A tyrosine on a helix, with lysines and an aspartate close by, is the landmark of this site on a plasmid stabilization protein from the Patescibacteria group. The binder was an antibody Fv, numbered here sequentially along each chain. All the structures described, and every rise, fall or lack of change in affinity, are computed estimates rather than measurements.

Target sequence: MYRYAFREQALKDIKKLPKDVQIRILKKLDYFVSTDNPLQFADRLINFEIGTYRYRIGNYRVIFDLEEEVVVVITLGHCREIYR

Starting Fv: VH: EVQLVQSGAEVKKPGESLKISCKGSGYTSKSIVIGWVRQMPGKGLEWMGYILPDDSDTRYSEKFKVQVTISADKSISTAYLQWSSLKASDTAMYYCARSYYFGGELQQYDVWGQGTLVTVSS VL: DIVMTQTPLSLSVTPGQPASISCRSSQSVLNSDGFNRLHWYLQKPGQSPQLLIYEADNRFSGVPDRFSGSGSGTDFTLKISRVEAEDVGVYYCMQSLDNTVTFGQGTKVEIK

A model of the two together, with the target as the first chain:
Amino acid sequence: MYRYAFREQALKDIKKLPKDVQIRILKKLDYFVSTDNPLQFADRLINFEIGTYRYRIGNYRVIFDLEEEVVVVITLGHCREIYR
Amino acid sequence: EVQLVQSGAEVKKPGESLKISCKGSGYTSKSIVIGWVRQMPGKGLEWMGYILPDDSDTRYSEKFKVQVTISADKSISTAYLQWSSLKASDTAMYYCARSYYFGGELQQYDVWGQGTLVTVSS
Amino acid sequence: DIVMTQTPLSLSVTPGQPASISCRSSQSVLNSDGFNRLHWYLQKPGQSPQLLIYEADNRFSGVPDRFSGSGSGTDFTLKISRVEAEDVGVYYCMQSLDNTVTFGQGTKVEIK
Repeated sequence: MYRYAFREQALKDIKKLPKDVQIRILKKLDYFVSTDNPLQFADRLINFEIGTYRYRIGNYRVIFDLEEEVVVVITLGHCREIYR
Repeated sequence: EVQLVQSGAEVKKPGESLKISCKGSGYTSKSIVIGWVRQMPGKGLEWMGYILPDDSDTRYSEKFKVQVTISADKSISTAYLQWSSLKASDTAMYYCARSYYFGGELQQYDVWGQGTLVTVSS
Repeated sequence: DIVMTQTPLSLSVTPGQPASISCRSSQSVLNSDGFNRLHWYLQKPGQSPQLLIYEADNRFSGVPDRFSGSGSGTDFTLKISRVEAEDVGVYYCMQSLDNTVTFGQGTKVEIK
């Protein structure tokens, strides 16, 4: 059974967002980890040292690593800001 | 690996009954639906309905709800599409497809069976 | 029922050139959770449909990045930045709002 967890930076990132955006992101993370393979919704990031995978959730990007059966969220933010 | 394997092609006459199958393998998700989609020769895709195999809840397209019966046997991971009396107009390719069912909502169909060709002619 | 209308219904493309397919719904398919219940499928000749894009703009696993989706509410677009021979087939949009499904008529893409 997959689950997700937030690292310290990711917790700070999500708490800055409007409440309705927080809810939408958490709903999608709950969905992805409920499936047989949460990576089927992810892009693999090449040459990105912060993390291995990315979800796209609306205008937001969620950077994570997969550690055993845990989607470990490293950072997240608006697509125009997260890569700068 | 998730797969849907459908029963083989059928050649039937008008008025005969038919039940075709869609067997799932390779998935362990808590909640899914199996949908059925018709494609008449040379035509587009038409959604017929779905079933939640775990509790046998069904939903039909209005067009098909009196024409076919959708059922499942969850003990063998198999969904069925059934006609009591076939018509020549039932000649088509029939696909099954899997969607996750999450938060009370159908998601997108992400795994498809290979199709079952049904030919109904005198 | 929500009617899905695709344009064009047929498209001949020179290899390496872009292609664009429009899908319009008779009602908004934007759900109250902020996500569009609009998906794109490709049916290659002789094959089952395969998922390309889910929820308007998310590429499914294994789909090349030359495919992209956009739009919201009632107007949606699928783009192929550089069409390749393997992209030949019929493209369908599909809405799934409120646990009911309708497909567009399909857009046949051919190489000229």

At the start, heavy-chain CDR-H3 surrounded that tyrosine, target Tyr31, while CDR-H1 hydrogen-bonded to target Asp36. The light chain faced target Phe41 and a basic surface including Arg24, Lys27, Lys28 and Arg56. Each variant was compared with the parent sequence, meaning the best design up to that point.

Mutating heavy-chain Ser29 to Asp in CDR-H1 decreased predicted affinity. The serine's backbone had hydrogen-bonded to target Asp36. The variant could not be placed reliably on the target, so repulsion between the aspartates is only a plausible explanation.

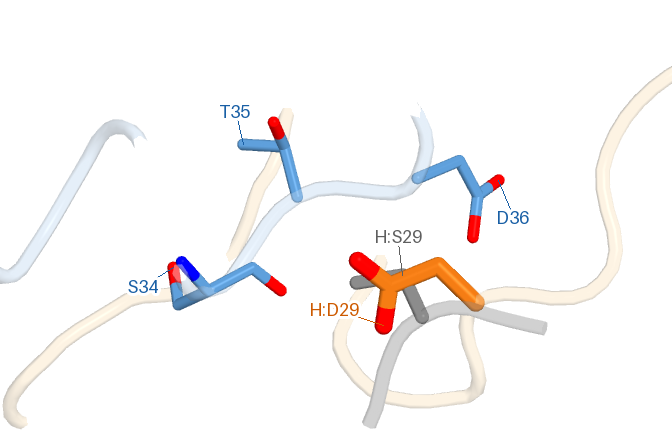
Heavy-chain Ser29 to Asp near target Ser34, Thr35 and Asp36, with the old side chain gray, the new one orange and target residues blue. Throughout, dashed lines are the polar contacts of just the one model drawn; the text follows the consensus of the predictions, so the two can differ.

Heavy-chain Phe102 to Ile, in CDR-H3, caused a large decrease in predicted affinity. The ring had rested on target Asp30, Tyr31 and Ser34, and no dependable binding mode emerged without it. A branched side chain may cover this helix face poorly.

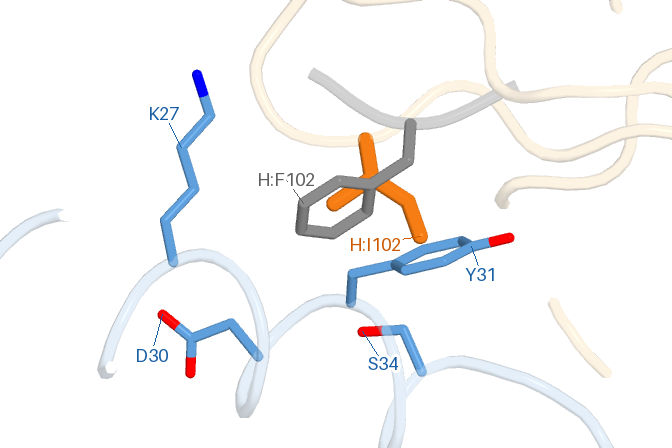
Heavy-chain Phe102 to Ile beside target Asp30, Tyr31 and Ser34.

With heavy-chain Gln107 to Lys in CDR-H3, predicted affinity increased, and the variant became the parent sequence. Both side chains packed against target Tyr31. Elsewhere, target Lys27 lost its salt bridge to light-chain Asp33 but also its closeness to light-chain Arg37, so relief of repulsion may have contributed.

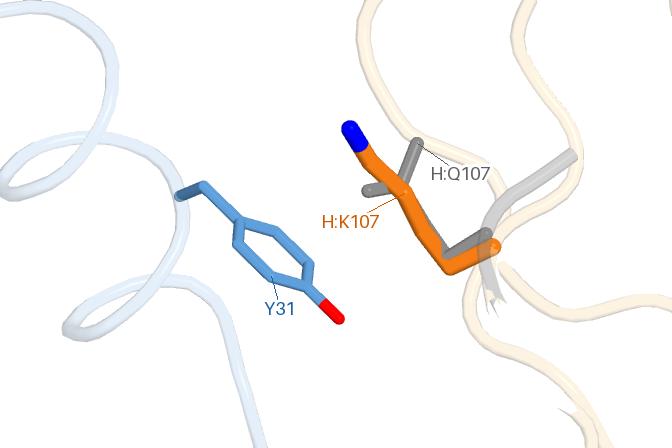
Heavy-chain Gln107 to Lys next to target Tyr31.

Heavy-chain Phe102 to Ser decreased predicted affinity sharply and left the pose uncertain. A small polar side chain presumably could not replace the ring's packing on target Asp30, Tyr31 and Ser34.

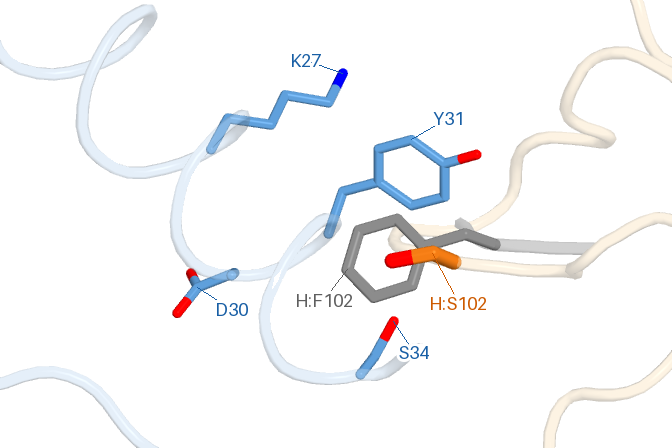
Heavy-chain Phe102 to Ser with target Asp30, Tyr31 and Ser34.

Changing heavy-chain Asp110 to Asn in CDR-H3 increased predicted affinity, and the mutation was kept. The aspartate had only grazed target Gln40, whereas asparagine, whose amide can both donate and accept, hydrogen-bonded to it. The gain came even though heavy-chain Thr28 and Ser29 lost their hydrogen bonds to target Asp36.

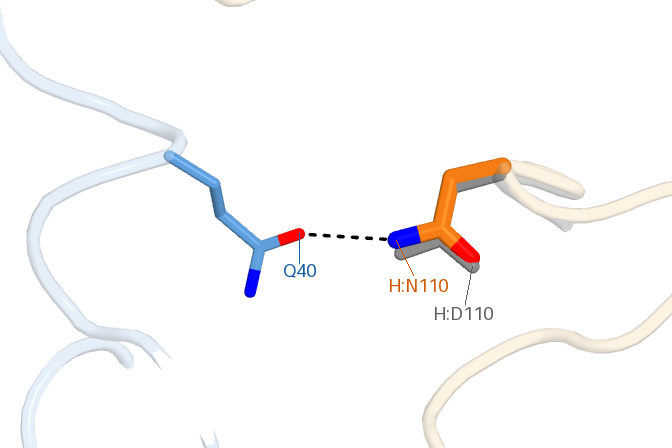
Heavy-chain Asp110 to Asn beside target Gln40.

Pairing heavy-chain Phe102 to Ile with light-chain Asn99 to Asp in CDR-L3 greatly decreased predicted affinity. Light-chain Asn99 had made no consistent target contact, and the variant gave no trustworthy pose. The isoleucine had already been damaging alone, so the aspartate's effect could not be judged.

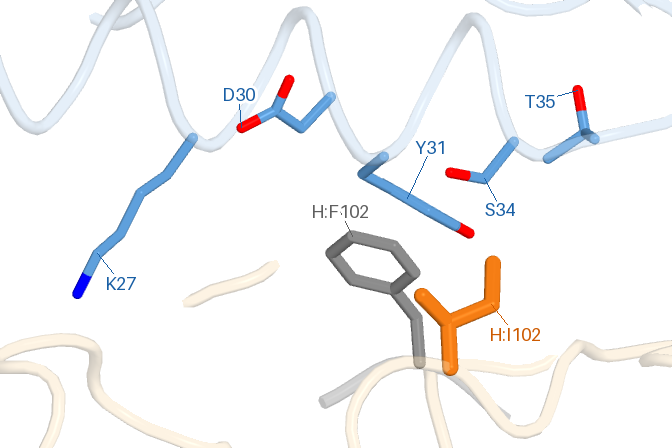
Heavy-chain Phe102 to Ile near target Asp30, Tyr31, Ser34 and Thr35.

Heavy-chain Phe102 to Tyr together with heavy-chain Lys107 to Glu also produced a large decrease in predicted affinity. The tyrosine preserved the ring's contacts, and the glutamate still lay against target Tyr31. Light-chain Asp33 regained its salt bridge, but light-chain Arg37 now sat near both target Lys27 and Lys28. That crowding of positive charge may have hurt, although neither mutation was isolated.

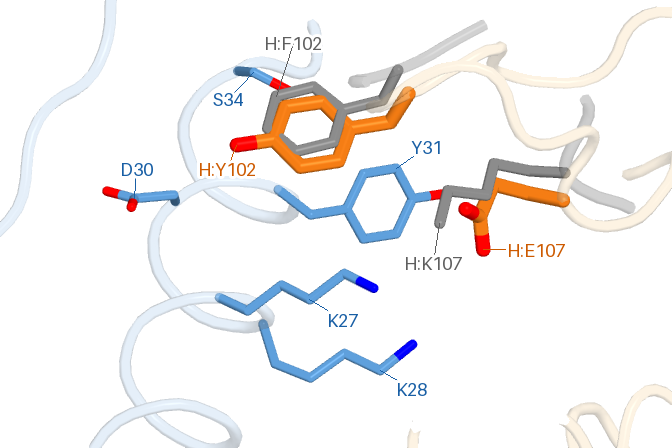
Heavy-chain Phe102 to Tyr and Lys107 to Glu with target Lys27, Lys28, Asp30, Tyr31 and Ser34.

Light-chain Tyr54 to Ile, in the framework, left predicted affinity essentially unchanged and was not adopted. Either residue packed against target Phe41, suggesting that an aliphatic side chain was enough for this contact.

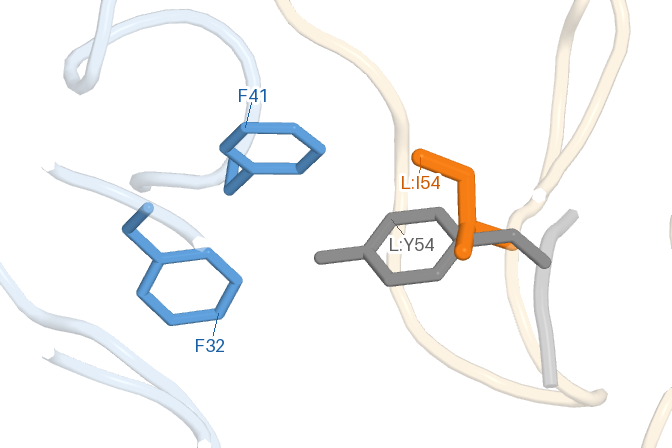
Light-chain Tyr54 to Ile beside target Phe32 and Phe41.

For heavy-chain Phe102 to Leu, predicted affinity decreased steeply. Once more, the packing on the target helix gave way to an unresolved pose. Since leucine and isoleucine both fared badly, a flat aromatic surface probably mattered more than hydrophobicity alone.

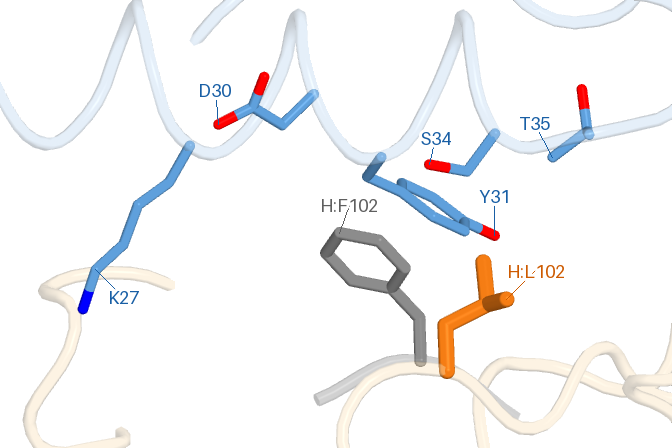
Heavy-chain Phe102 to Leu near target Asp30, Tyr31 and Ser34.

Light-chain Arg59 to Phe, in CDR-L2, increased predicted affinity and was carried forward. The arginine had been close to target Arg56, a like charge. Phenylalanine instead packed against Arg56, and their backbones hydrogen-bonded, apparently turning a repulsion into a useful contact.

The pose shifted as well. Heavy-chain Thr28 recovered a hydrogen bond to target Asp36, and heavy-chain Lys30 reached target Ser34 and Thr35. In exchange, heavy-chain Phe102 left target Asp30, heavy-chain Asn110 lost its bond to target Gln40, and light-chain Phe35 left target Ile57.

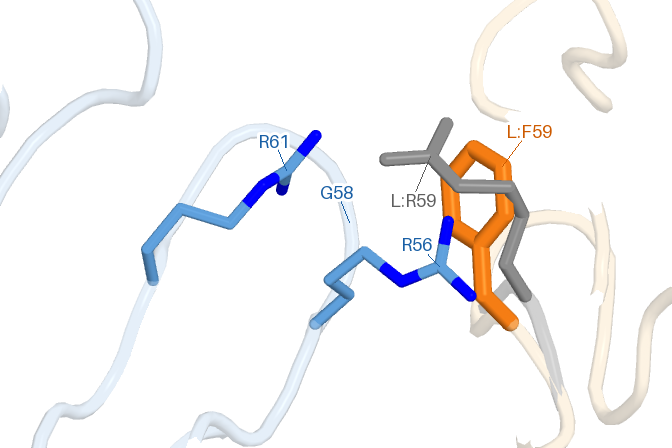
Light-chain Arg59 to Phe with target Arg56, Gly58 and Arg61, the old binder superimposed on the new pose.

Heavy-chain Tyr100 to His in CDR-H3 made no appreciable difference to predicted affinity, so the parent sequence stood. Tyrosine had packed against target Tyr31, Thr35, Asp36 and Gln40, hydrogen-bonding to Asp36 and Gln40. Histidine kept only Thr35, and CDR-H1 contacts to target Ser34 and Asp36 disappeared too. The contacts do not explain why this cost so little.

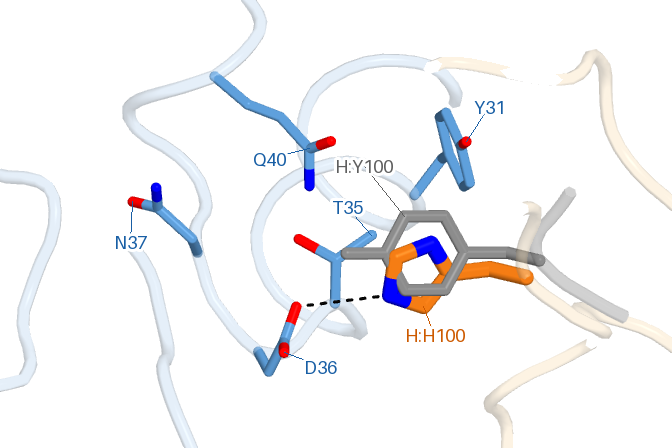
Heavy-chain Tyr100 to His among target Tyr31, Thr35, Asp36 and Gln40.

Light-chain Tyr54 to Trp brought an increase in predicted affinity and joined the parent sequence. In the shifted pose, tyrosine had touched target Phe32 and Phe41. The larger indole also reached target Lys28 and Tyr31, probably filling this largely aromatic patch more completely. Heavy-chain Asn110 regained its bond to target Gln40, while light-chain Phe35 came off target Lys28.

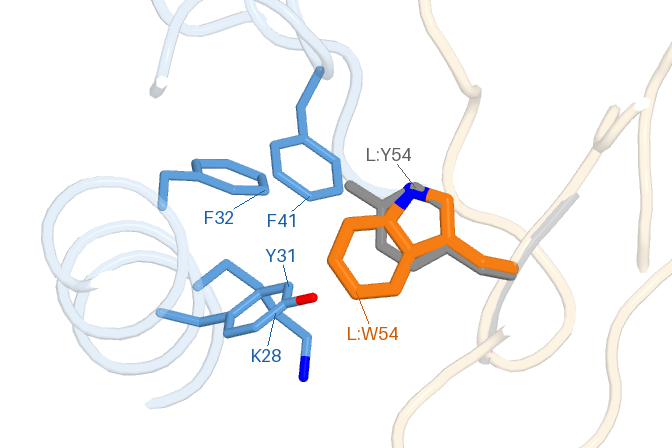
Light-chain Tyr54 to Trp with target Lys28, Tyr31, Phe32 and Phe41.

Mutating light-chain Ser61 to Val in CDR-L2 decreased predicted affinity. Serine had touched target Phe41 and hydrogen-bonded to the backbone of target Ala42. Valine, which has no hydroxyl, packed against target Gln40, Phe41 and Ala42 but lost that bond. Hydrogen bonds from heavy-chain Asn110 and light-chain Phe59 went too, as did light-chain Trp54's contact with Phe41, so the added packing seems to have been a poor trade.

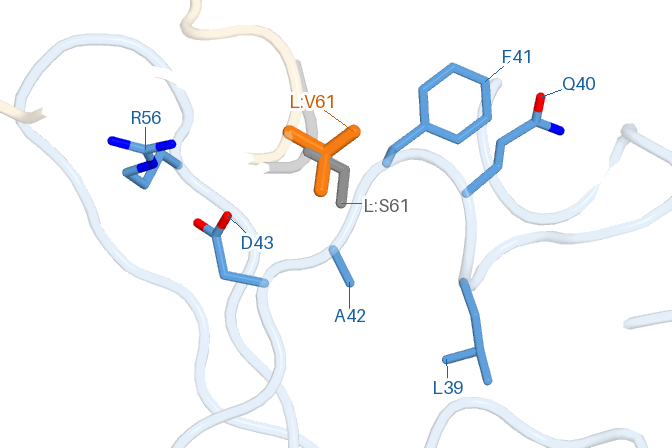
Light-chain Ser61 to Val near target Gln40, Phe41, Ala42 and Arg56.

When heavy-chain Phe102 to Tyr was combined with light-chain Phe59 to Arg, predicted affinity decreased. The tyrosine held the same contacts with target Tyr31 and Ser34, but the arginine exchanged packing and a backbone bond for proximity to target Arg54 and Arg56. The pose moved, and heavy-chain Lys30 lost its hold on target Ser34 and Thr35. The earlier single mutation at light-chain position 59 makes the arginine the likelier cause.

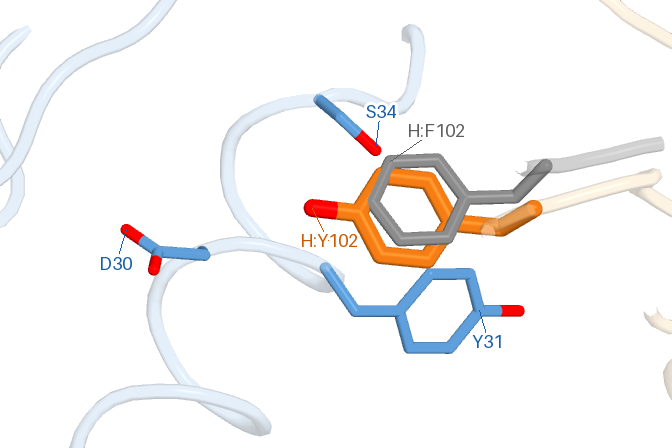
Heavy-chain Phe102 to Tyr beside target Asp30, Tyr31 and Ser34.

Heavy-chain Tyr100 to Lys greatly decreased predicted affinity. Lysine packed against target Tyr31 and Ser34 and bonded to the Ser34 backbone, while heavy-chain Gln108 gained a hydrogen bond to Tyr31. The tyrosine's bonds to target Asp36 and Gln40 were lost, along with CDR-H1 contacts. Histidine had shed those without penalty, which points to lysine's charge or shape as the problem.

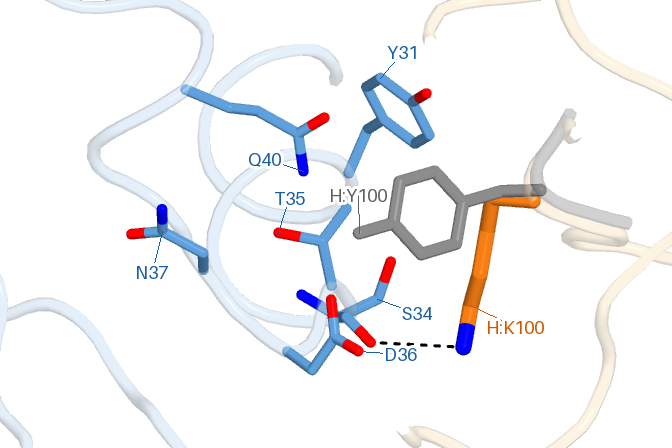
Heavy-chain Tyr100 to Lys with target Tyr31, Ser34, Asp36 and Gln40.

Heavy-chain Tyr100 to Asp combined with heavy-chain Phe102 to Tyr increased predicted affinity, and both were kept. The aspartate gave up target Thr35, Asp36 and Gln40 but stayed against target Tyr31 and hydrogen-bonded to it, a natural pairing of carboxylate and phenol. Heavy-chain Tyr102 preserved the packing on target Tyr31 and Ser34. Heavy-chain Gln108 also bonded to Tyr31 and light-chain Phe35 returned to target Lys28, while CDR-H1 lost hydrogen bonds. Neither mutation was tested alone, so the credit belongs to the pair.

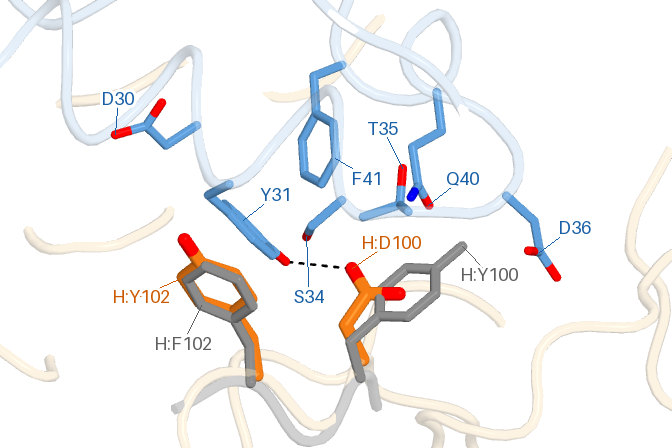
Heavy-chain Tyr100 to Asp and Phe102 to Tyr near target Tyr31, Ser34, Asp36 and Gln40.

With light-chain Phe60 to Gln in CDR-L2, predicted affinity decreased. The backbone hydrogen bond to target Arg56 survived, but both this residue and light-chain Trp54 lost contact with target Phe41. The ring probably helped hold that aromatic cluster together.

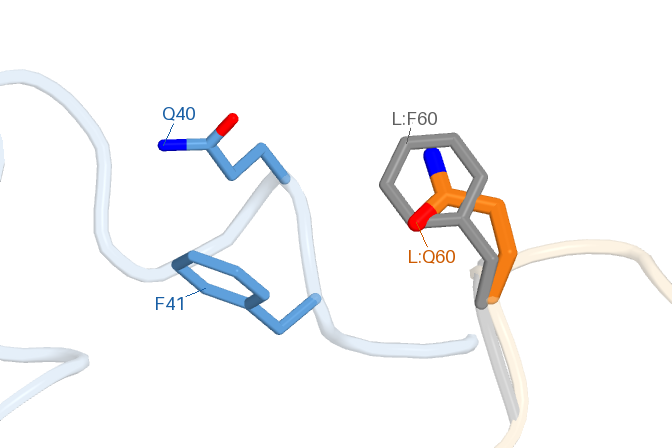
Light-chain Phe60 to Gln beside target Gln40 and Phe41.

The best design overall carried heavy-chain Tyr100 to Asp, Phe102 to Tyr, Gln107 to Lys and Asp110 to Asn, plus light-chain Tyr54 to Trp and Arg59 to Phe. Its predicted affinity was far above that of the starting Fv, and its interface was modelled with confidence.

Final Fv: VH: EVQLVQSGAEVKKPGESLKISCKGSGYTSKSIVIGWVRQMPGKGLEWMGYILPDDSDTRYSEKFKVQVTISADKSISTAYLQWSSLKASDTAMYYCARSDYYGGELKQYNVWGQGTLVTVSS VL: DIVMTQTPLSLSVTPGQPASISCRSSQSVLNSDGFNRLHWYLQKPGQSPQLLIWEADNFFSGVPDRFSGSGSGTDFTLKISRVEAEDVGVYYCMQSLDNTVTFGQGTKVEIK

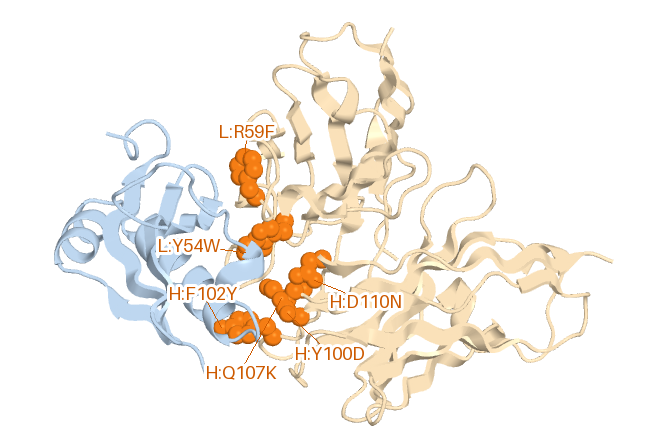
The whole final complex, with the target pale blue, the binder pale orange and the side chains that differ from the start as orange spheres.

Around target Tyr31, the predictions favored an aromatic ring at heavy-chain 102, lysine at heavy-chain 107 and, at least alongside Tyr102, aspartate at heavy-chain 100. An amide at heavy-chain 110 suited target Gln40. Around target Phe41, they favored tryptophan at light-chain 54, phenylalanine at light-chain 60 and a hydrogen-bonding serine at light-chain 61. Target Arg56 was better met by an uncharged ring at light-chain 59, and in the final model light-chain Glu55, Asp57 and Asp65 formed salt bridges with target Lys28, Arg24 and Arg56, respectively.

The predictions argued against aliphatic or small side chains at heavy-chain 102, lysine at heavy-chain 100 and aspartate at heavy-chain 29. On the light chain, the choices to avoid were arginine at 59 facing the target's arginines, glutamine in place of the ring at 60, and valine in place of the serine at 61.